User: The target is flavodoxin from Clostridium saccharobutylicum.

Target sequence: MKISILYSSKTGKTERVAKLIEEGVKRSGNIEVKTMNLDAVDKKFLQESEGIIFGTPTYYANISWEMKKWIDESSEFNLEGKLGAAFSTANSIAGGSDIALLTILNHLMVKGMLVYSGGVAFGKPKTHLGYVHINEIQENEDENARIFGERIANKVKQIF

Starting nanobody, numbered sequentially along the chain: EVQLVESGGGVVQPGGSLRLSCAASGFTDDTYTMSWVRQAPGKGPEWVSWIFLKTGYTFYADSVKGRFTISRDNSKNTLYLQMNSLRPEDTALYYCATDSGYNDDYLSSSQGTLVTVSS

This is the structural model for those sequences.
Amino acid sequence: MKISILYSSKTGKTERVAKLIEEGVKRSGNIEVKTMNLDAVDKKFLQESEGIIFGTPTYYANISWEMKKWIDESSEFNLEGKLGAAFSTANSIAGGSDIALLTILNHLMVKGMLVYSGGVAFGKPKTHLGYVHINEIQENEDENARIFGERIANKVKQIF
Amino acid sequence: EVQLVESGGGVVQPGGSLRLSCAASGFTDDTYTMSWVRQAPGKGPEWVSWIFLKTGYTFYADSVKGRFTISRDNSKNTLYLQMNSLRPEDTALYYCATDSGYNDDYLSSSQGTLVTVSS
Repeated sequence: MKISILYSSKTGKTERVAKLIEEGVKRSGNIEVKTMNLDAVDKKFLQESEGIIFGTPTYYANISWEMKKWIDESSEFNLEGKLGAAFSTANSIAGGSDIALLTILNHLMVKGMLVYSGGVAFGKPKTHLGYVHINEIQENEDENARIFGERIANKVKQIF
Repeated sequence: EVQLVESGGGVVQPGGSLRLSCAASGFTDDTYTMSWVRQAPGKGPEWVSWIFLKTGYTFYADSVKGRFTISRDNSKNTLYLQMNSLRPEDTALYYCATDSGYNDDYLSSSQGTLVTVSS
């Protein structure tokens, strides 16, 4: 089984979180995972993935324009029936990240993906719409990113 | 207005060391991180390391982890990058940068100092 992690990142803050999520996916076991910037996507690996995790910095309560561009131009991929999940980064709490997550999830549903938030049934972190990494809060946030990745990987194994 | 002036570039042999400095002023409540960024000839910008101003936490790109150390002197508002075990692929224009309330984006940057690693 394969999981792709796709991210947009200019300064590496979102990239770092994507790599923490990758560690969590690997921790689940028996999953090939590839973390890719939107400008350098391995198309074969992406098309073969059962799950795709999308990551964006929060810009003005929304996704990056690079993420929007990629989604709008992604018609060459068949995403129907794949598991989709989202994460975002923000400098501070209440920085608009829930809107960024919803924007991704809405686009994934249009693409026919099954979306999964990571859920609240497993304790901390309680990921209502996906994972939000708050740069200002550094202690233990890294482990929350790994837990999110592991939850997505476990869900992929459950469904597929 | 954030002002950033870097120094310390030069030519060094593989395995050598350099220390870059970035003098900074004009920070606001919205200034969150200071960063070192590099741009190799014919390539796009690559973040190298950053530090959170509030907590002092540091982060490194995988390509430099274990070889480079970012640090800050708060009394002088100076950012440093200690570069050890330099390799030819570290050759680039190095500059420092800050955000200003924007997540994962730079607002201000210095002009840059050239680091050349060659034998």

Expert: All structures and binding effects here are computed predictions, not laboratory measurements.

User: Summarise what Y102V with D105Y does to binding.

Expert: Predicted binding stays equally poor. These replacements remove one aromatic ring and add another in the binder's CDR3 loop, but neither version docks convincingly, leaving no contacts to compare. The start remains the parent sequence.

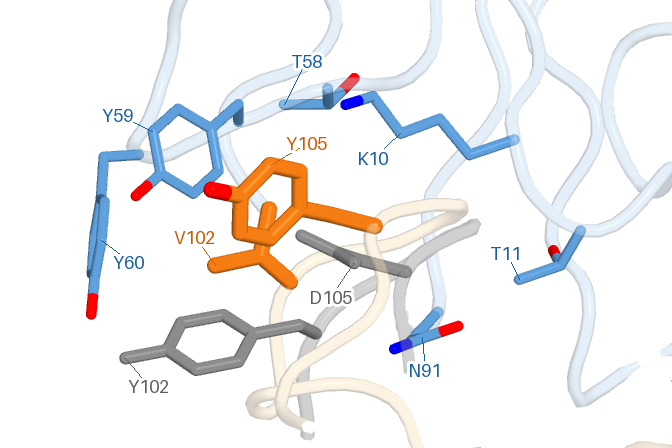
Y102V and D105Y near target Lys10, Tyr59 and Asn91, with old side chains gray, new ones orange and target residues blue. In every panel, a dashed line is a polar contact in that particular model; some don't hold up in repeat predictions, and the text doesn't count them.

User: Is the candidate with N103W and D104Y a stronger binder?

Expert: No, it is predicted to be just as weak. Exchanging two small polar CDR3 residues for large aromatics yields no reliable binding position, so both replacements are dropped.

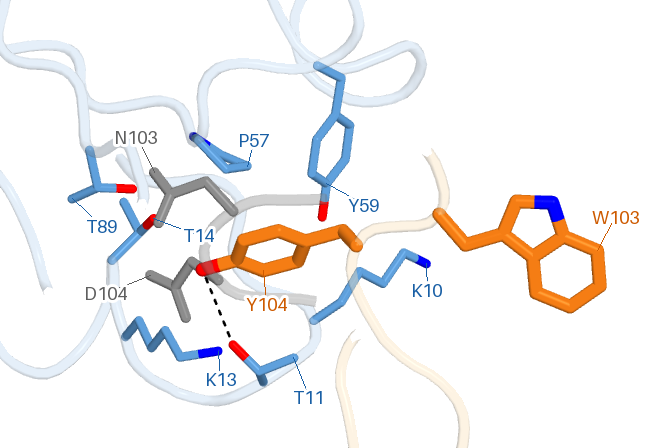
N103W and D104Y near target Lys10, Lys13 and Tyr59, with the old binder laid onto the new pose.

User: Tell me whether F52I leaves binding better or worse.

Expert: Neither; modelled binding is equally poor. With a branched aliphatic side chain replacing this CDR2 ring, the binder's placement is still uncertain. The parent sequence stands.

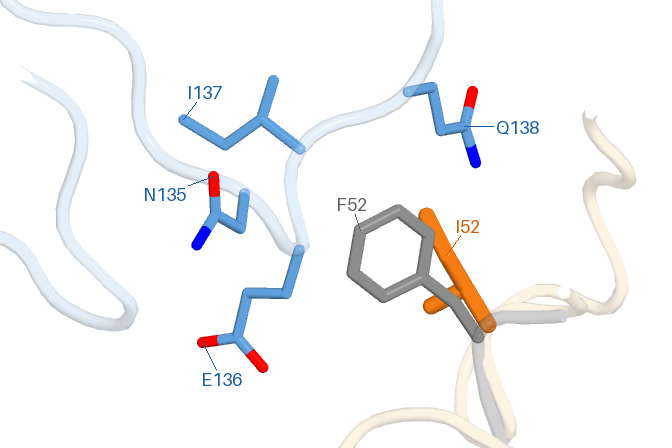
F52I near target Asn135, Glu136 and Gln138.

User: Does the N103F candidate bind more tightly or more loosely?

Expert: It is expected to bind just as poorly. Trading the CDR3 amide for a hydrophobic ring leaves the docking unresolved, so the binder keeps Asn103.

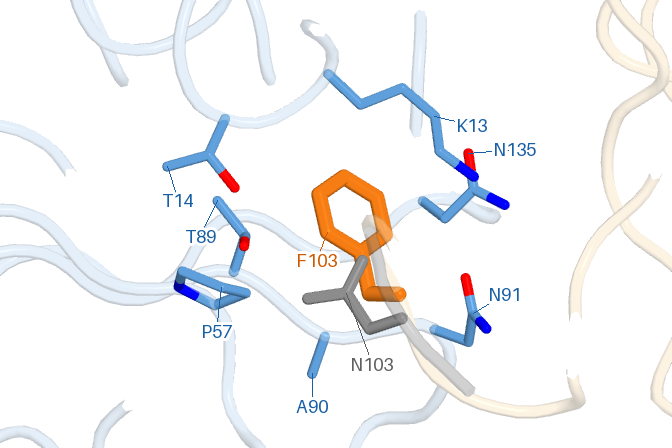
N103F near target Lys13, Thr89 and Asn91.

User: Rate D105E as positive, negative or null for affinity.

Expert: Positive, by prediction. The binder now adopts a credible pose, with Glu105 in CDR3 grazing target Lys10, Thr11 and Tyr59. Glutamate keeps the negative charge and reaches one carbon further, which may help the loop settle, though such light contacts hardly explain the gain. This becomes the parent sequence.

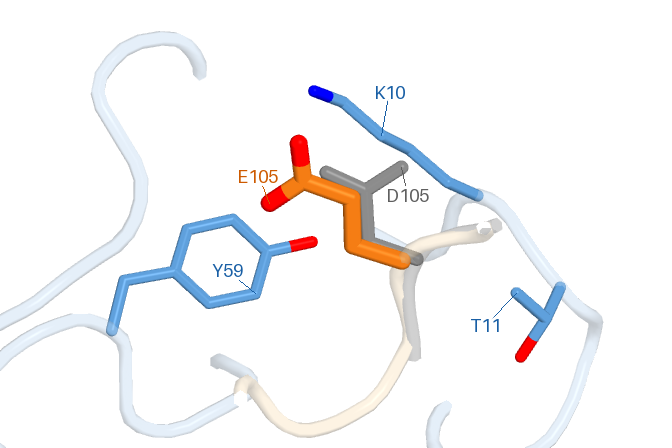
D105E near target Lys10, Thr11 and Tyr59.

User: Can I order F52S with Y106M without worrying about losing binding?

Expert: No, predicted binding drops sharply. In the parent sequence, binder Phe52 rests against target Asn135, and binder Tyr106 against target Thr11. Without both rings, no dependable pose remains. Lost packing is a plausible cause, but neither replacement can be blamed individually. Both are discarded.

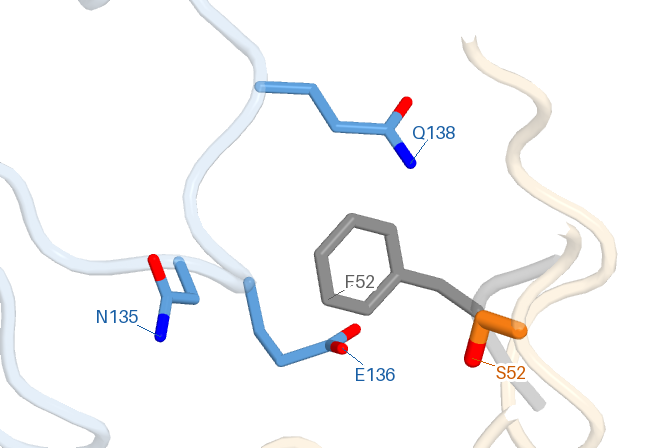
F52S near target Asn135, Glu136 and Gln138.

User: Summarise the binding consequence of F52Y.

Expert: Computed binding is essentially unaltered. Binder Tyr52 preserves the packing against target Asn135, hydrogen-bonds to its backbone and reaches target Gln138. Binder Tyr32 also gains hydrogen bonds to target Ser92 and Glu136. The extra contacts bring no clear benefit, so the parent sequence is unchanged.

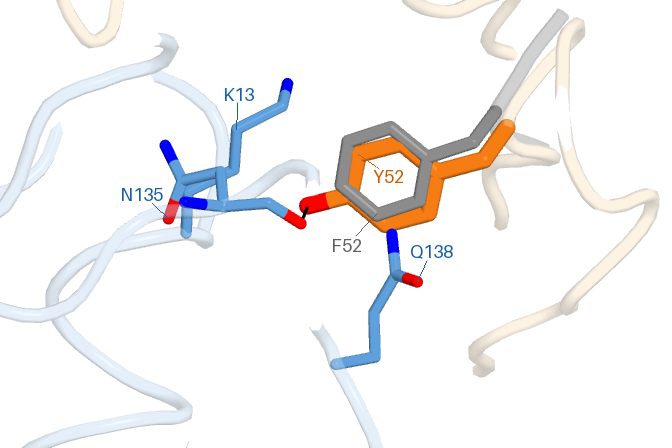
F52Y near target Lys13, Asn135 and Gln138.

User: Is the candidate with T33Y and T55D stronger than the parent sequence?

Expert: Yes, it is predicted to be far stronger. In CDR1, Tyr33 lies against target Lys13 as threonine does, but also hydrogen-bonds to target Asn135. Position 55, in CDR2, makes no consistent target contact with either side chain.

The pose shifts: binder Trp47 meets target Glu15, and binder Tyr57 packs and hydrogen-bonds with target Arg16. Binder Tyr32, Trp50 and Phe52 leave target Asn91, Gly12 and Asn135, respectively. Tyrosine's longer reach may contribute, but the gain belongs to the pair, and both are carried forward.

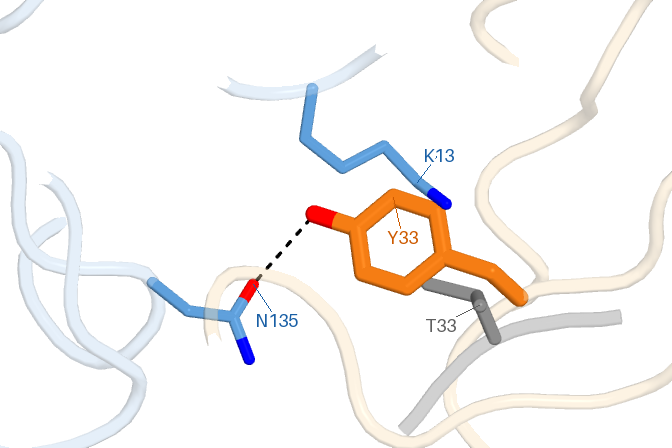
T33Y near target Lys13 and Asn135.

User: Tell me whether G101S makes binding better or worse.

Expert: Far worse, as modelled. Binder Gly101 in CDR3 brushes target Thr11, Lys13 and Asn91, whereas the serine candidate has no convincing placement. The loop may need glycine's small size or its unusual backbone angles. Gly101 stays.

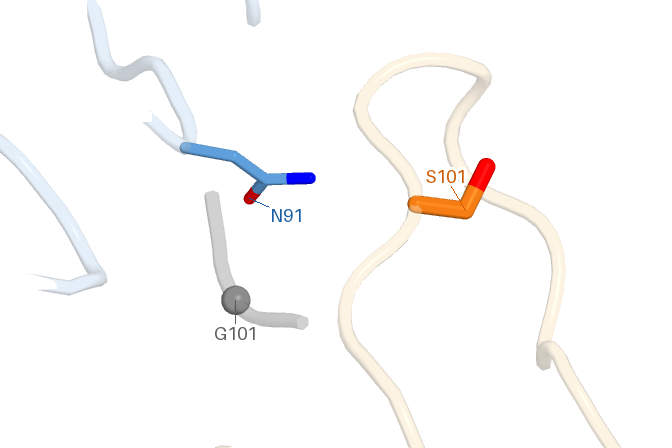
G101S near target Asn91, with the old binder superimposed on the new pose.

User: Does W50H make binding tighter or looser?

Expert: Much looser, according to the prediction. Binder Trp50, at the base of CDR2, lies against target Lys13 and Arg16; with histidine, the docking becomes unreliable. The broad indole probably supports those long side chains better than a small polar ring can. Trp50 is retained.

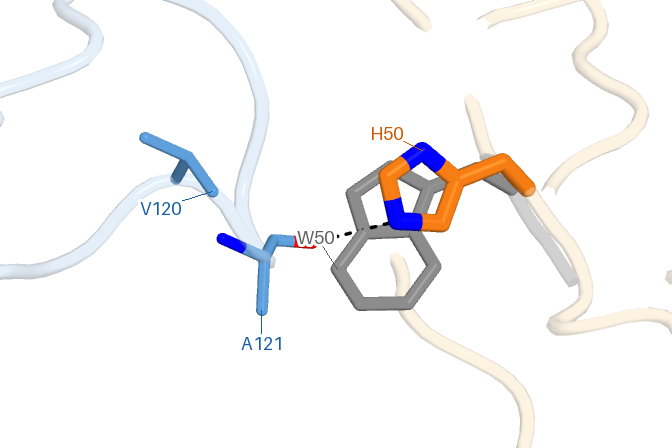
W50H with target Val120 and Ala121, the old binder laid onto the new pose.

User: Rate N103L as positive, negative or null for affinity.

Expert: Negative, in the prediction. Binder Asn103 only skims target Thr58, Tyr59 and Asn91, while leucine packs against target Tyr59 and Tyr60. Elsewhere, binder Tyr32 gains contact with target Glu136, but binder Ser100 loses a backbone hydrogen bond to target Asn135, and binder Tyr102 leaves target Lys13. The hydrophobic contact may pull CDR3 out of position. Asn103 stays.

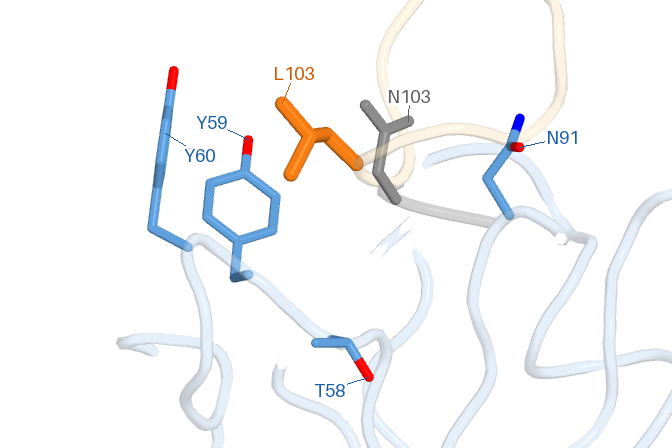
N103L near target Thr58, Tyr59, Tyr60 and Asn91.

User: Can I order F52Y on the current parent sequence without losing binding?

Expert: Yes, predicted binding improves slightly. Binder Phe52 has no consistent partner in this pose, while tyrosine just reaches target Asn135 and Gln138. Its hydroxyl may suit these polar amides, though the contact is faint. Since the same replacement is neutral before T33Y and T55D, its small benefit seems to depend on context. Tyr52 joins the parent sequence.

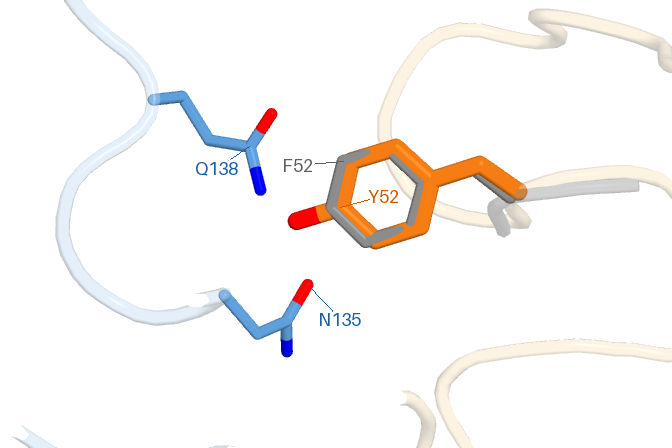
F52Y near target Asn135 and Gln138.

User: Summarise the effect of Y102H on binding.

Expert: Expected binding is about the same. Like binder Tyr102, histidine sits against target Lys13, Thr89, Ala90 and Asn135, and its backbone hydrogen-bonds to target Thr89 and Asn91. Contact with target His133 disappears, as does a hydrogen bond from binder Ser100 to target Asn91. Either ring seems adequate with the backbone bonds intact. The parent sequence keeps Tyr102.

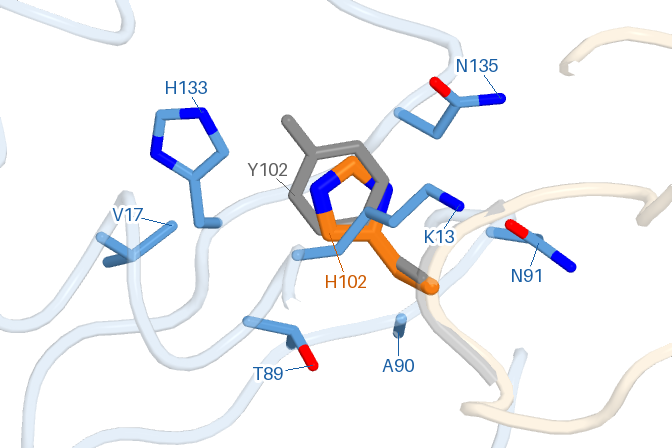
Y102H near target Lys13, Thr89, Asn91 and His133.

User: Is the Y106N candidate a stronger binder?

Expert: No, it is predicted to be far weaker. Binder Tyr106 leans on target Thr11, and with asparagine the complex has no trustworthy arrangement. A short amide probably cannot replace the ring's packing or its support for CDR3. This fits the earlier loss involving Y106M, and Tyr106 stays.

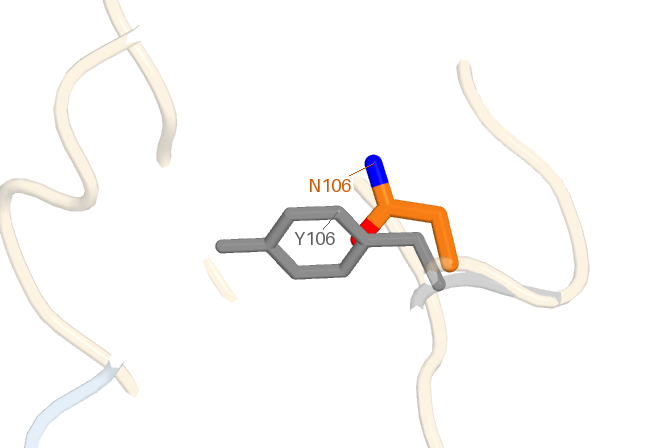
Y106N with the old binder laid onto the new pose and no target residue close enough to draw.

User: Tell me whether D104Y alone leaves binding better or worse.

Expert: Worse, by prediction. Binder Asp104 nestles against target Ser9, Lys10 and Pro57, hydrogen-bonding to the target backbone at Lys10 and Thr11 and to the Thr11 side chain. Tyrosine still touches target Lys10 but bonds to target Tyr59 and Glu66 instead. Binder Trp47 also loses its hydrogen bond to target Glu15, and binder Trp50 leaves target Lys13. A compact carboxylate probably suits this target loop's backbone NH groups better than a bulky ring does. Asp104 stays.

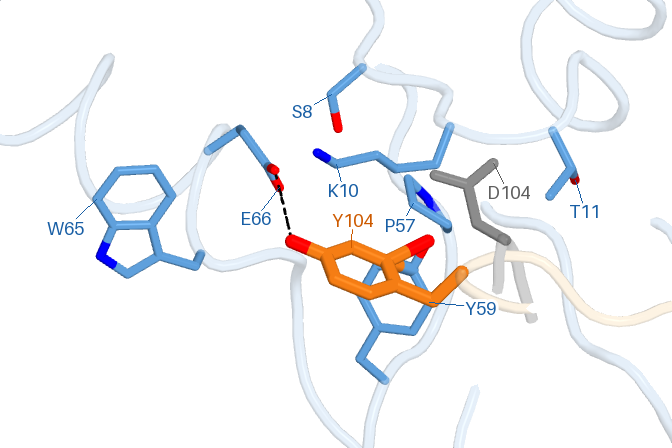
D104Y near target Lys10, Thr11, Tyr59 and Glu66.

User: Which candidate is best overall?

Expert: The one carrying T33Y, F52Y, T55D and D105E. Its predicted binding is far better than the start's, with moderate confidence in the modelled interface.

Final sequence: EVQLVESGGGVVQPGGSLRLSCAASGFTDDTYYMSWVRQAPGKGPEWVSWIYLKDGYTFYADSVKGRFTISRDNSKNTLYLQMNSLRPEDTALYYCATDSGYNDEYLSSSQGTLVTVSS

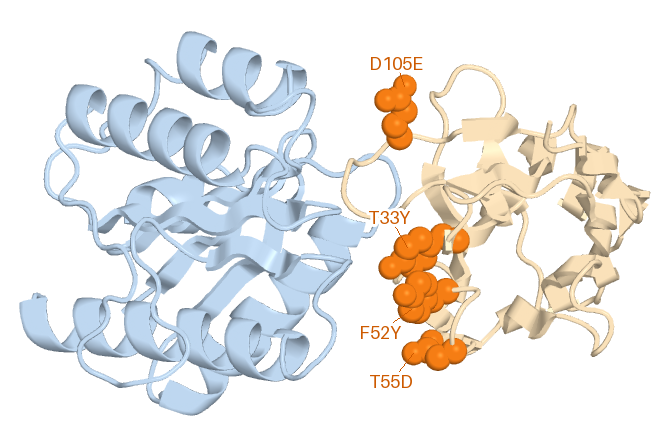
The whole final complex, with the target pale blue, the binder pale orange and side chains that differ from the start as orange spheres.

User: What does this target want from a binder?

Expert: The predictions favor a closely fitted CDR3. Binder Asp104 supplies a small hydrogen-bond acceptor for the target loop at Lys10 and Thr11. Binder position 102 takes tyrosine or histidine, with its backbone bonded to target Thr89 and Asn91. Around them, the binder does best with glycine at 101, asparagine at 103, glutamate at 105 against target Tyr59, and tyrosine at 106 against target Thr11.

Outside CDR3, the predictions favor large aromatics: binder Tyr33, Trp50, Tyr57 and Phe59 cover target Lys13 and Arg16, while binder Trp47 meets target Glu15. Salt bridges join binder Asp99 to target Lys13 and binder Asp62 to target Lys19, though no replacement tests them.

The predictions argue against enlarging binder Gly101, shrinking Trp50 or Tyr106, or placing bulkier, more hydrophobic side chains at 103 or 104, even when they make new contacts.